Q: The target is the ribonuclease VapC: MNYLLDTNACIALINGKPPAVRAKLQKATDAGAQVFVSSIALFELWYGVAKSSRREFNKKRLEVFLAGPVHPLPFEDVDAELAGAIRADLESIGKPIGAYALLIAGQAMRNKLTLITANLSELARIKALAWADWGKP

The starting antibody Fv has a heavy chain (HC) and a light chain (LC), each numbered sequentially: VH: EVQLQQSGAELVKPGASVKLSCTASGFSITNVSIHWVKQRPEKGLEWIGRIYISRGEIKYDPKFQDKATITADTSSNTAYLQLSSLTSEDTAVYYCAGLGIAYYLYWGQGTTLTVSS VL: DIQMTQSPASLSASVGETVTITCRASGNLYELVAWYQQKQGKSPQLLVYNSENLRDGVPSRFSGSGSGTQYSLKINSLQPEDFGSYYCQHLDGSSWTFGGGTKLEIK

A model of the two together, with the target as the first chain:
């Protein structure tokens, strides 16, 4: 089973908090799983660095995370088609979600990855999406 | 099970070369950067260098630039450390270590190299 | 080139005592500091990463702290199994630098 990290999962790994995220990543990689990072999440991480009052500190931590064996997952035209369909479906039932969460969900579904996220209030609305919350013990 | 398994102990003569290996089990070496660390008896840990296979990047500590050559073979899931022009100062335990996402560290068991006439 | 100075080089202490090992750097490490324990004949074992994050399974009597150029590892209520060598490390994305090590002997 392979995984896609959302932005908050990446932040949890970078900071080491909550420790459950790191522990479950260890279990997954010990079982041979590949772990991907969305290009949309990478955008959000670099935005967070750029606006941070501790810019150099956060830049160094992000650089260490990215210097590891991060498998970046680009956002492609087939991801856009799927994400657009998901967005239209959710809007038609009056339950829209945030734009970036939507794009990451589209990547996860198209690539048959389990999305690691704590944003369950929005992402649980996408029935075909495989997800897990590693922040819970 | 995820492990780094290192080659066995080596006894070599001064002036020779040796090639030490570090094989990953349970994961691809493209999922980590592979680091090599030297430890002489009663001495500290010295970083030799690293290879980041997925990016084709190799970096050495300047002290080891003319001594060590780090390579990898993805088809055998193995990283290598070659040491040339061996002297008694090269007698040490050599560790490989894999650094994964989120400070995941995998340490090999170490390979003892003895350089003796 | 970051230089790291670890002190003391050796330390003797009794069971039950509290000890502190210090690592000082020539430049800001941005809390990218790890601490290792190494038993005779064994690989180093990670205790602390990112200056203060305790690895799972490490006893809570170990703690790390520091910022900028100075970092410390503290061992409360020293136990007989705590003897061995301790190393600090700057874990940069591109390279590693180790402190000189501290040999902890229990009297």
């Amino acid at each position: 089973m392979n995984y896609l990290l959302d932005t908050n999962a990446c932040i949890a790994l970078i900071n080491g908090k909550p420790p459950a995220v790191r522990a479950k990543l260890q279990k997954a990689t010990d079982a041979g799983a590949q772990v991907f990072v969305s290009s949309i999440a990478l955008f959000e991480l670099w935005y967070g660095v750029a606006k941070s009052s501790r810019r150099e500190f956060n830049k160094k931590r992000l650089e260490v995370f990215l210097a590891g064996p991060v498998h970046p997952l680009p956002f492609e035209d087939v991801d856009a088609e799927l994400a657009g369909a998901i967005r239209a479906d959710l809007e038609s039932i009056g339950k829209p979600i945030g734009a970036y969460a939507l794009l990451i969900a589209g990547q996860a579904m198209r690539n048959k990855l389990t999305l690691i996220t704590a944003n369950l209030s929005e992402l649980a609305r996408i029935k075909a999406l495989a997800w897990a919350d590693w922040g819970k013990p | 099970e995820v492990q780094l398994q290192q080659s066995g102990a080596e006894l070599v003569k001064p002036g020779a070369s040796v090639k030490l290996s570090c094989t990953a089990s349970g994961f691809s070496i493209t999922n980590v950067s592979i680091h090599w660390v030297k430890q002489r008896p009663e001495k500290g840990l010295e970083w030799i260098g690293r290879i980041y296979i997925s990016r084709g990047e190799i970096k050495y500590d300047p002290k080891f630039q003319d001594k060590a050559t780090i390579t990898a073979d993805t088809s055998s899931n193995t990283a290598y450390l070659q040491l040339s022009s061996l002297t008694s100062e090269d007698t040490a335990v050599y560790y490989c270590a894999g650094l994964g996402i989120a400070y995941y560290l995998y340490w090999g068991q170490g390979t003892t190299l003895t350089v003796s006439s | 080139d970051i230089q790291m100075t670890q002190s003391p080089a050796s330390l003797s202490a009794s069971v039950g005592e509290t000890v502190t090992i210090t690592c000082r750097a020539s430049g800001n490490l941005y809390e990218l500091v790890a601490w290792y324990q190494q038993k005779q004949g064994k690989s180093p074992q990670l205790l602390v990463y990112n200056s203060e994050n305790l690895r799972d399974g490490v006893p809570s009597r170990f703690s790390g702290s520091g910022s900028g150029t100075q970092y410390s590892l503290k061992i409360n209520s020293l136990q007989p199994e705590d003897f061995g060598s301790y190393y600090c490390q700057h874990l940069d994305g591109s390279s590693w630098t180790f402190g000189g090590g501290t040999k902890l002997e229990i009297k």

A: All structures and binding changes here come from a model's assessment of each variant's interface, so they are computed rather than measured.

Q: What does LC Y30R do?

A: It is predicted to destabilize the complex greatly. The tyrosine lies against E56, F57 and K60 on a target helix, while the arginine mutant cannot be placed reliably. A broad aromatic ring probably suits F57 and the hydrocarbon stems of its neighbours. The starting design remains the running best.

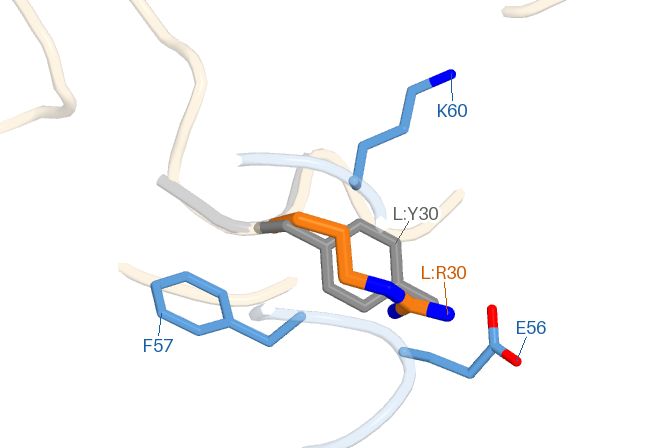
LC Y30R is shown with the old side chain in gray, the new one in orange, and target E56, F57 and K60 in blue. The close-ups each come from a single predicted structure, whose polar contacts are dashed; the description keeps to bonds found in a majority of the models.

Q: What about LC R55E?

A: Predicted affinity is higher, and this mutant becomes the running best. The arginine only grazes target R22, whereas glutamate forms a salt bridge with it. Replacing a like charge with an opposite one seems to outweigh the loss of HC Y104's hydrogen bond to the R22 backbone.

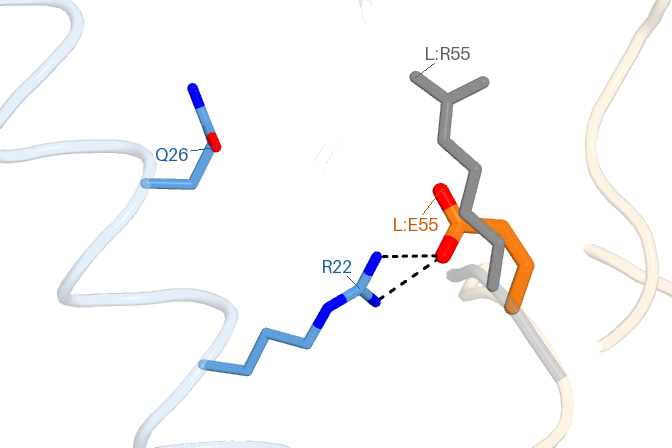
LC R55E appears beside target R22 and Q26.

Q: How does HC R55V+Y104E fare?

A: It ranks far lower and is dropped. HC R55 hydrogen-bonds to the backbone of target L66 and V70, and HC Y104 rests against target Q26. Valine's side chain cannot make such bonds, and glutamate replaces a ring with a charge. With no dependable structure for the mutant, either change could be responsible.

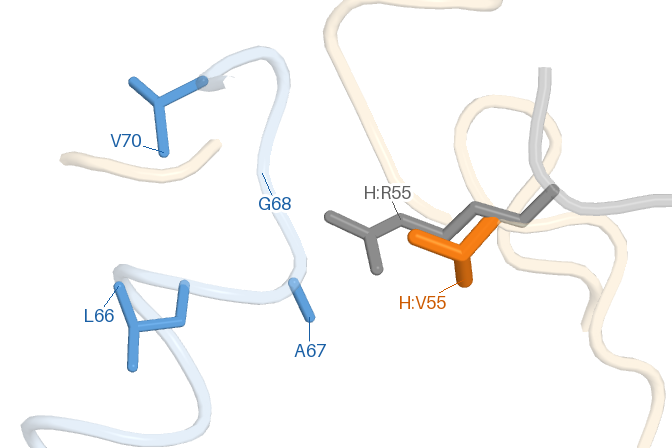
HC R55V is shown with target L66, A67, G68 and V70.

Q: And LC Y30D?

A: This is expected to hurt badly, so tyrosine stays. Aspartate offers little surface to cover target E56, F57 and K60, and the binding arrangement becomes uncertain. Since both charges fare poorly here, losing the ring is the likelier problem.

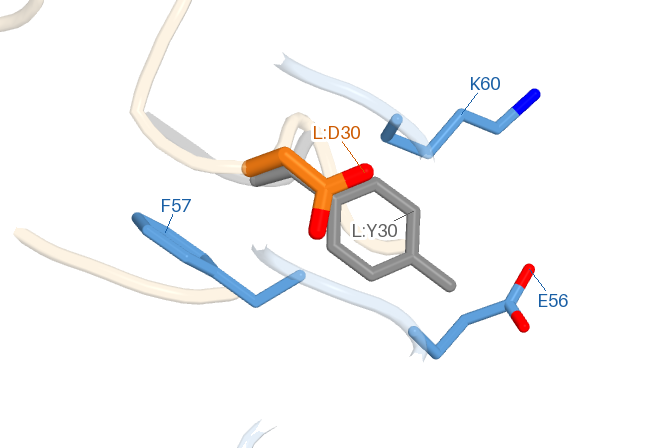
LC Y30D is laid onto the earlier design's pose beside target E56, F57 and K60.

Q: What happens with HC L99F+A102M + LC G93A?

A: The combination is predicted to stabilize the complex, and all three changes carry forward. HC A102 touches target L13 and R22, with a backbone hydrogen bond to R22. Methionine gives up R22 but spans target L13, I14, V64 and F65, plausibly filling that hydrophobic patch better. HC F99 brushes target P69, where leucine has no lasting contact. LC A93 meets target E63, whereas glycine only skims V64, and LC L32 gains contact with target R61. No single change can take the credit.

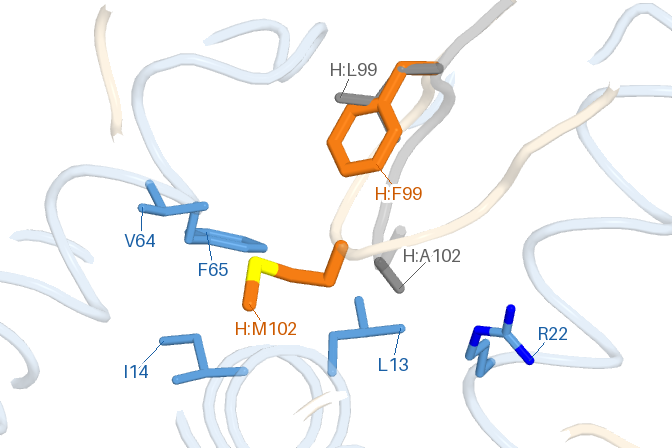
HC A102M and L99F are shown with target L13, I14, R22, V64 and F65.

Q: What is the effect of HC Y106F + LC L32H?

A: Predicted affinity is much lower, and neither change is kept. HC Y106 only just reaches target D30, while LC L32 nestles against target K60, R61 and V64. A polar histidine ring may fit that spot poorly, but the mutant has no trustworthy pose, and the lost tyrosine hydroxyl could matter too.

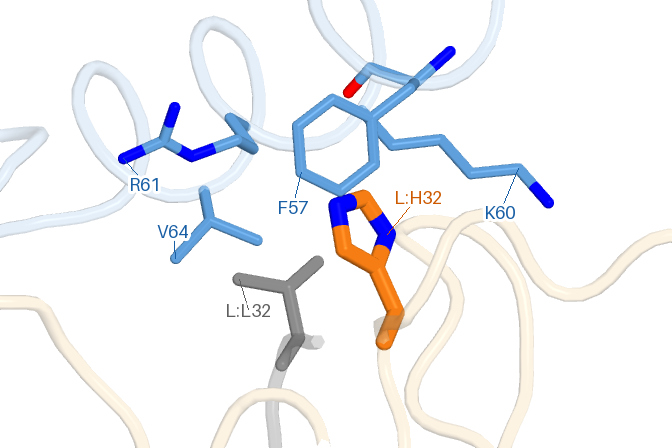
LC L32H appears with target F57, K60, R61 and V64.

Q: How about HC R55Y+M102R + LC L32M?

A: It ranks far below the running best, with no reliable placement. The changes affect HC R55's bonds to the backbone of target L66, G68 and V70, HC M102's hydrophobic contacts, and LC L32's seat on the helix. Burying arginine at HC 102 would probably be costly, though the effects cannot be separated.

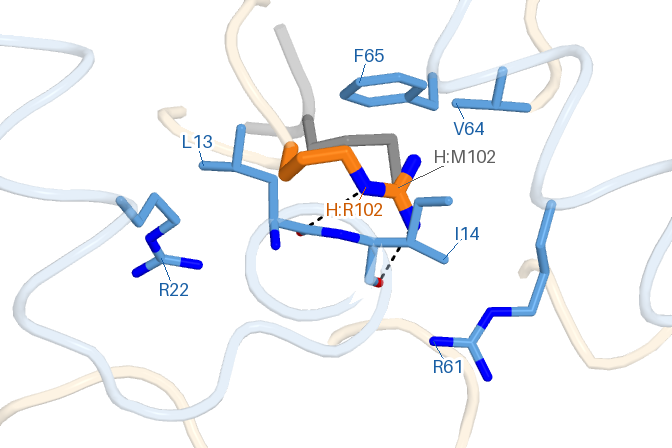
HC M102R is shown among target L13, I14, R22, R61, V64 and F65.

Q: And HC M102D+Y104F?

A: The pair is predicted to destabilize the complex strongly. Aspartate forms a salt bridge with target R22 but abandons methionine's hydrophobic patch. HC Y104 lies along target Q26, T29 and D30, hydrogen-bonding to D30 and the Q26 backbone, while phenylalanine holds no consistent contact. HC Y52 also loses packing against target G68, and HC Y103 its backbone bond to R22. The new bridge apparently cannot repay these losses.

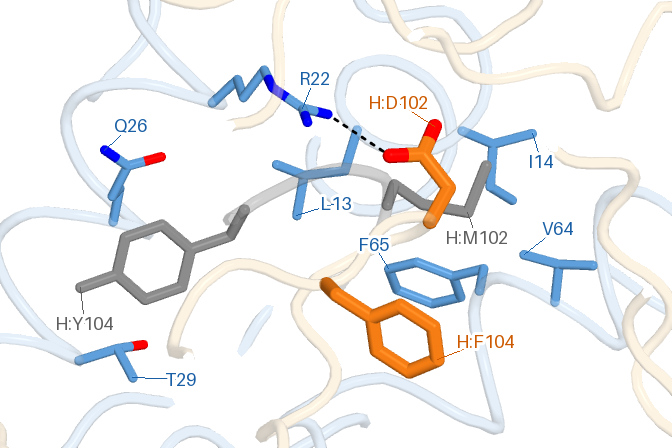
HC M102D+Y104F is shown with target residues including R22, Q26, V64 and F65.

Q: What does HC N31D do?

A: It is expected to hurt greatly and is not kept. Asparagine makes only glancing contact with target T29, A33 and P69, and the mutant's pose is uncertain. These contacts do not explain so large a drop.

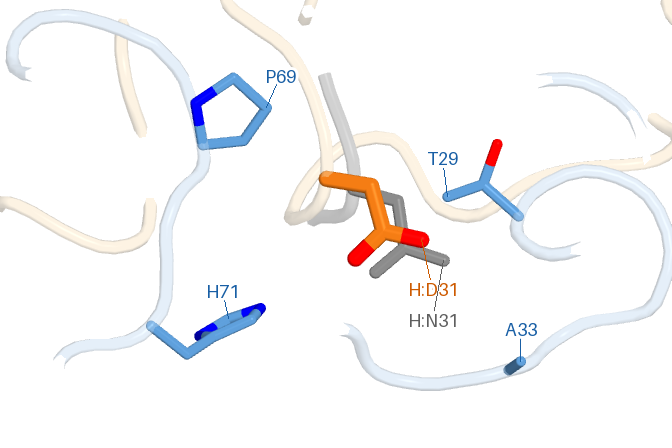
HC N31D is laid onto the earlier design's pose near target T29, A33, P69 and H71.

Q: What about HC N31F+L105R?

A: This mutant ranks higher and becomes the running best. In place of asparagine's faint contacts, HC F31 sits against target Q34 and H71 and makes a backbone hydrogen bond to H71. HC L105 has no stable partner, but arginine lies along target Q26 and forms a salt bridge with D30.

Elsewhere, HC Y52 gains target H71, and HC F99 gains target V64 and A67. Hydrogen bonds from HC Y52 and R55 to the target backbone at A67 and G68, respectively, disappear, as does HC I101's contact with target V70. Both new residues plausibly help by extending the interface.

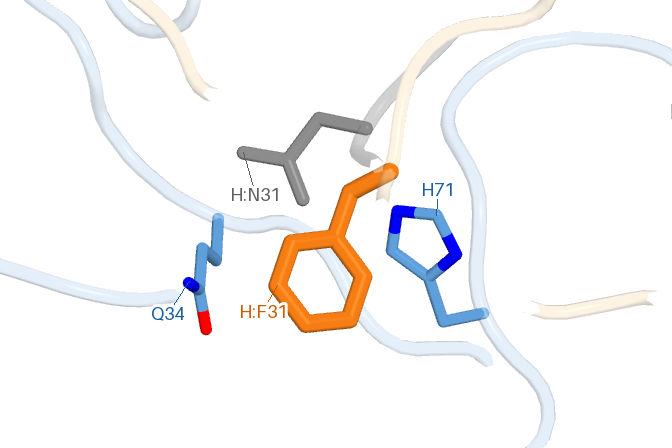
HC N31F is shown by target Q34 and H71, with the old binder laid onto the new pose.

Q: How does HC F31D+R55K+I101V fare?

A: Predicted affinity is about the same, so the running best stands. HC D31 retains the contacts with target H71 and hydrogen-bonds to Q34. Lysine preserves arginine's bonds to the backbone of target L66 and V70. The shorter valine keeps target L13, L25 and the backbone bond to R22, but loses F65 and P69. Aspartate's poor earlier showing at HC 31 therefore seems to depend on the surrounding design.

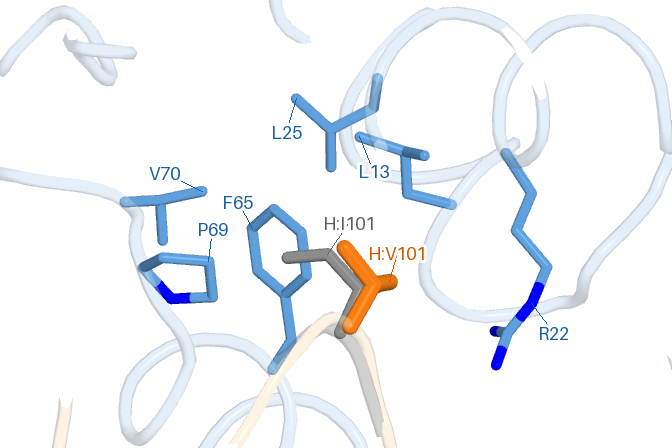
HC I101V appears with target L13, R22, L25, F65, P69 and V70.

Q: What happens with HC Y52D+S54Y + LC L32G?

A: It ranks much lower. HC Y52 covers target A67, G68 and H71 and bonds to the G68 backbone, whereas aspartate scarcely reaches A67. HC Y54 leans on H71, which serine only brushes. Glycine removes LC L32's helix contacts, and LC Y30 loses target E56 and K60. Lost packing on both chains probably outweighs the gains, which include new bonds from HC R55 and LC N50 to the target backbone.

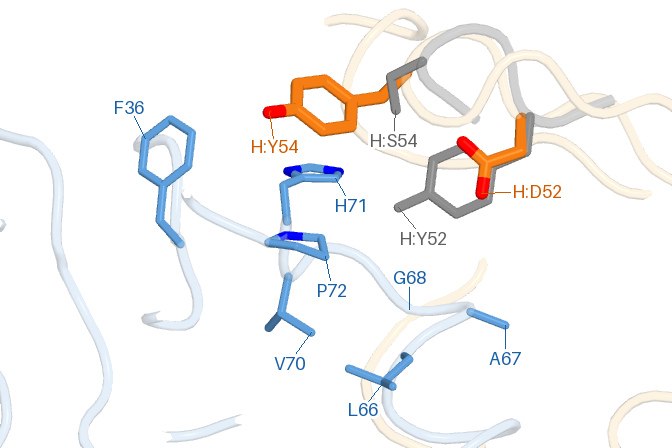
HC Y52D+S54Y is shown with target residues including A67, G68 and H71.

Q: And HC F31D+I101V?

A: It ranks about level with the running best, which stays. Aspartate again engages target Q34 and H71, valine again loses F65 and P69, and HC Y52 loses target A67. Comparison with the lysine-containing mutant suggests that lysine and arginine serve similarly at HC 55.

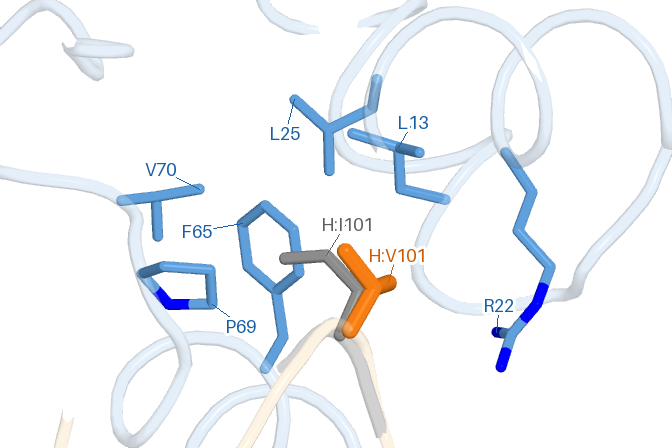
HC I101V is drawn beside target L13, R22, L25, F65, P69 and V70.

Q: What is the effect of HC M102I?

A: Predicted affinity is lower, so methionine stays. In the running best it touches target V64 and F65, while isoleucine touches I14 and F65. HC Y103 loses its hold on target Q26 and HC F31 its backbone bond to target H71, although LC N50 gains target R61. Branching near the backbone may shift the loop, so hydrophobicity alone seems insufficient.

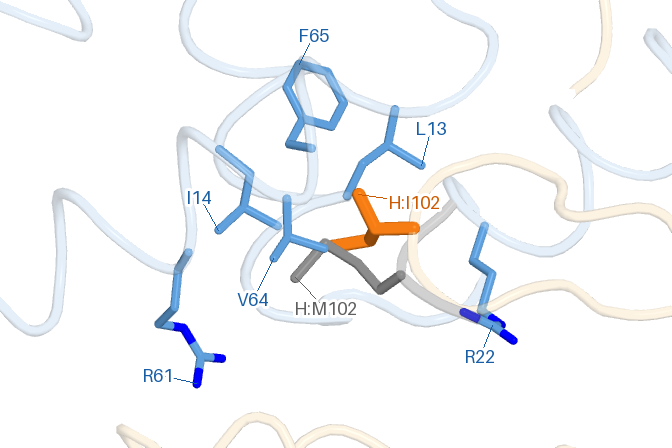
HC M102I appears among target L13, I14, R22, R61, V64 and F65.

Q: How about HC I101Y + LC N50E?

A: Together they are expected to hurt substantially. Tyrosine keeps target L13 and F65 and adds packing against R22 and V64, but loses L25, P69 and the backbone bond to R22. LC E50 trades asparagine's bond to the target I14 backbone for salt bridges with R22 and R61. HC S54 and LC Y30 gain hydrogen bonds, yet HC F31, M102 and Y103 all lose contacts. The bulky ring may displace the loop, though neither change is isolated.

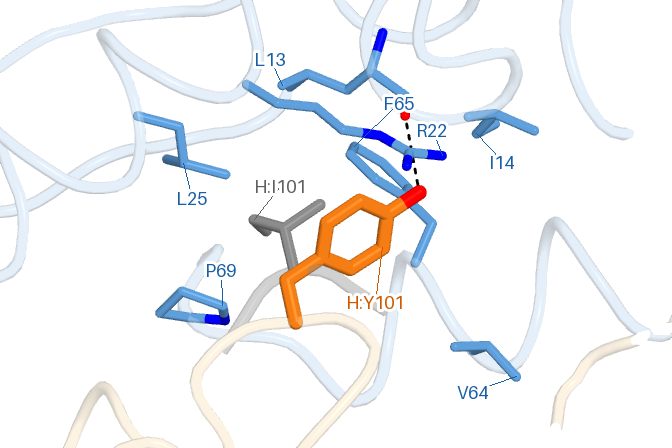
HC I101Y is shown with target residues including L13, L25, F65 and P69.

Q: What does HC S54K+M102D + LC E55R do?

A: It is predicted to destabilize the complex severely. Lysine reaches target H71 more fully than serine does, but HC D102 leaves target V64 and F65 to hydrogen-bond with Q26, and LC R55 forfeits the bridge to target R22. HC F99 also loses V64, and HC Y103 loses Q26. This fits the earlier signs against aspartate at HC 102 and arginine at LC 55.

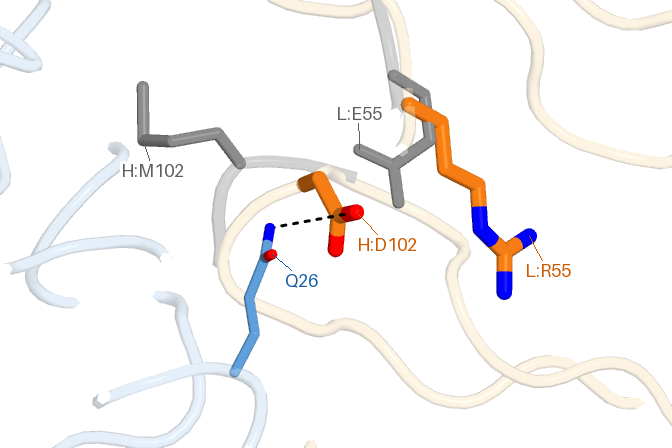
HC M102D and LC E55R appear with target Q26, the old binder laid onto the new pose.

Q: And HC M102N+R105K?

A: Predicted affinity is essentially unchanged, and the running best stays. Asparagine only skims target I14, V64 and F65, loosening methionine's packing. Lysine keeps arginine's contact with target Q26 and bridge to D30, adding hydrogen bonds to T29 and the Q26 backbone. LC E31 gains a bridge to target R61 and LC E55 a bond to Q26, while HC Y52 loses target H71. The polar gains may offset the lost packing.

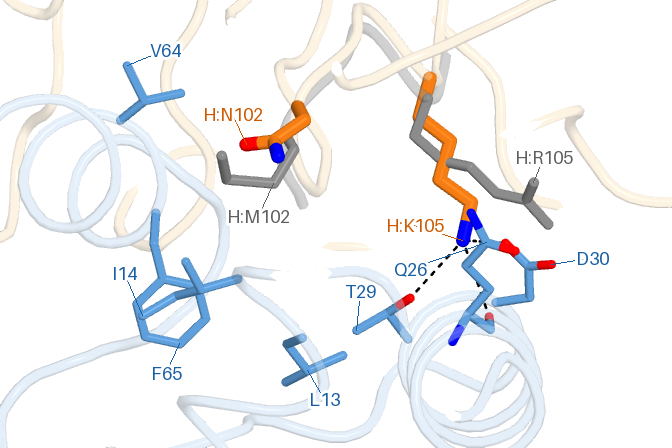
HC M102N+R105K is shown with target residues including Q26, T29, D30, V64 and F65.

Q: Which design is best overall?

A: HC N31F+L99F+A102M+L105R + LC R55E+G93A ranks far higher than the start and has a confidently predicted interface. Its sequence is: VH: EVQLQQSGAELVKPGASVKLSCTASGFSITFVSIHWVKQRPEKGLEWIGRIYISRGEIKYDPKFQDKATITADTSSNTAYLQLSSLTSEDTAVYYCAGFGIMYYRYWGQGTTLTVSS VL: DIQMTQSPASLSASVGETVTITCRASGNLYELVAWYQQKQGKSPQLLVYNSENLEDGVPSRFSGSGSGTQYSLKINSLQPEDFGSYYCQHLDASSWTFGGGTKLEIK

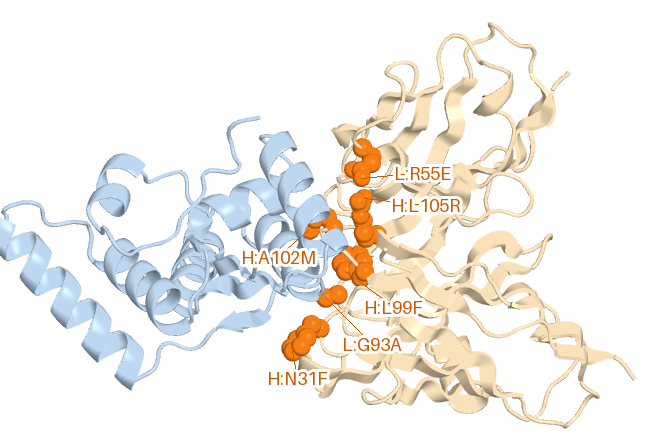
The whole final complex shows the target in pale blue and the binder in pale orange, with side chains that differ from the start as orange spheres.

Q: What does this target want from a binder?

A: The predictions favor a hydrophobic centre, with HC F99, I101 and M102 covering target L13, L25, V64 and F65. On one side, aromatic HC F31 and Y52 meet target H71, and a long hydrogen-bond donor at HC 55, arginine or lysine, reaches the target backbone. On the other, LC Y30 and L32 supply a ring and an aliphatic chain for the target helix from E56 to V64. Complementary charges are also favored: glutamate at LC 55 for target R22, and a basic residue at HC 105 for target D30. HC F31D+I101V and HC M102N+R105K are tolerated as pairs.

The predictions disfavor arginine or aspartate at LC 30, arginine at LC 55 and isoleucine at HC 102. Less certainly, because these changes come with others, they also argue against charge at HC 102, a bulky ring at HC 101, and replacing HC Y52 or LC L32. A new salt bridge is not expected to rescue a design that gives up its central packing.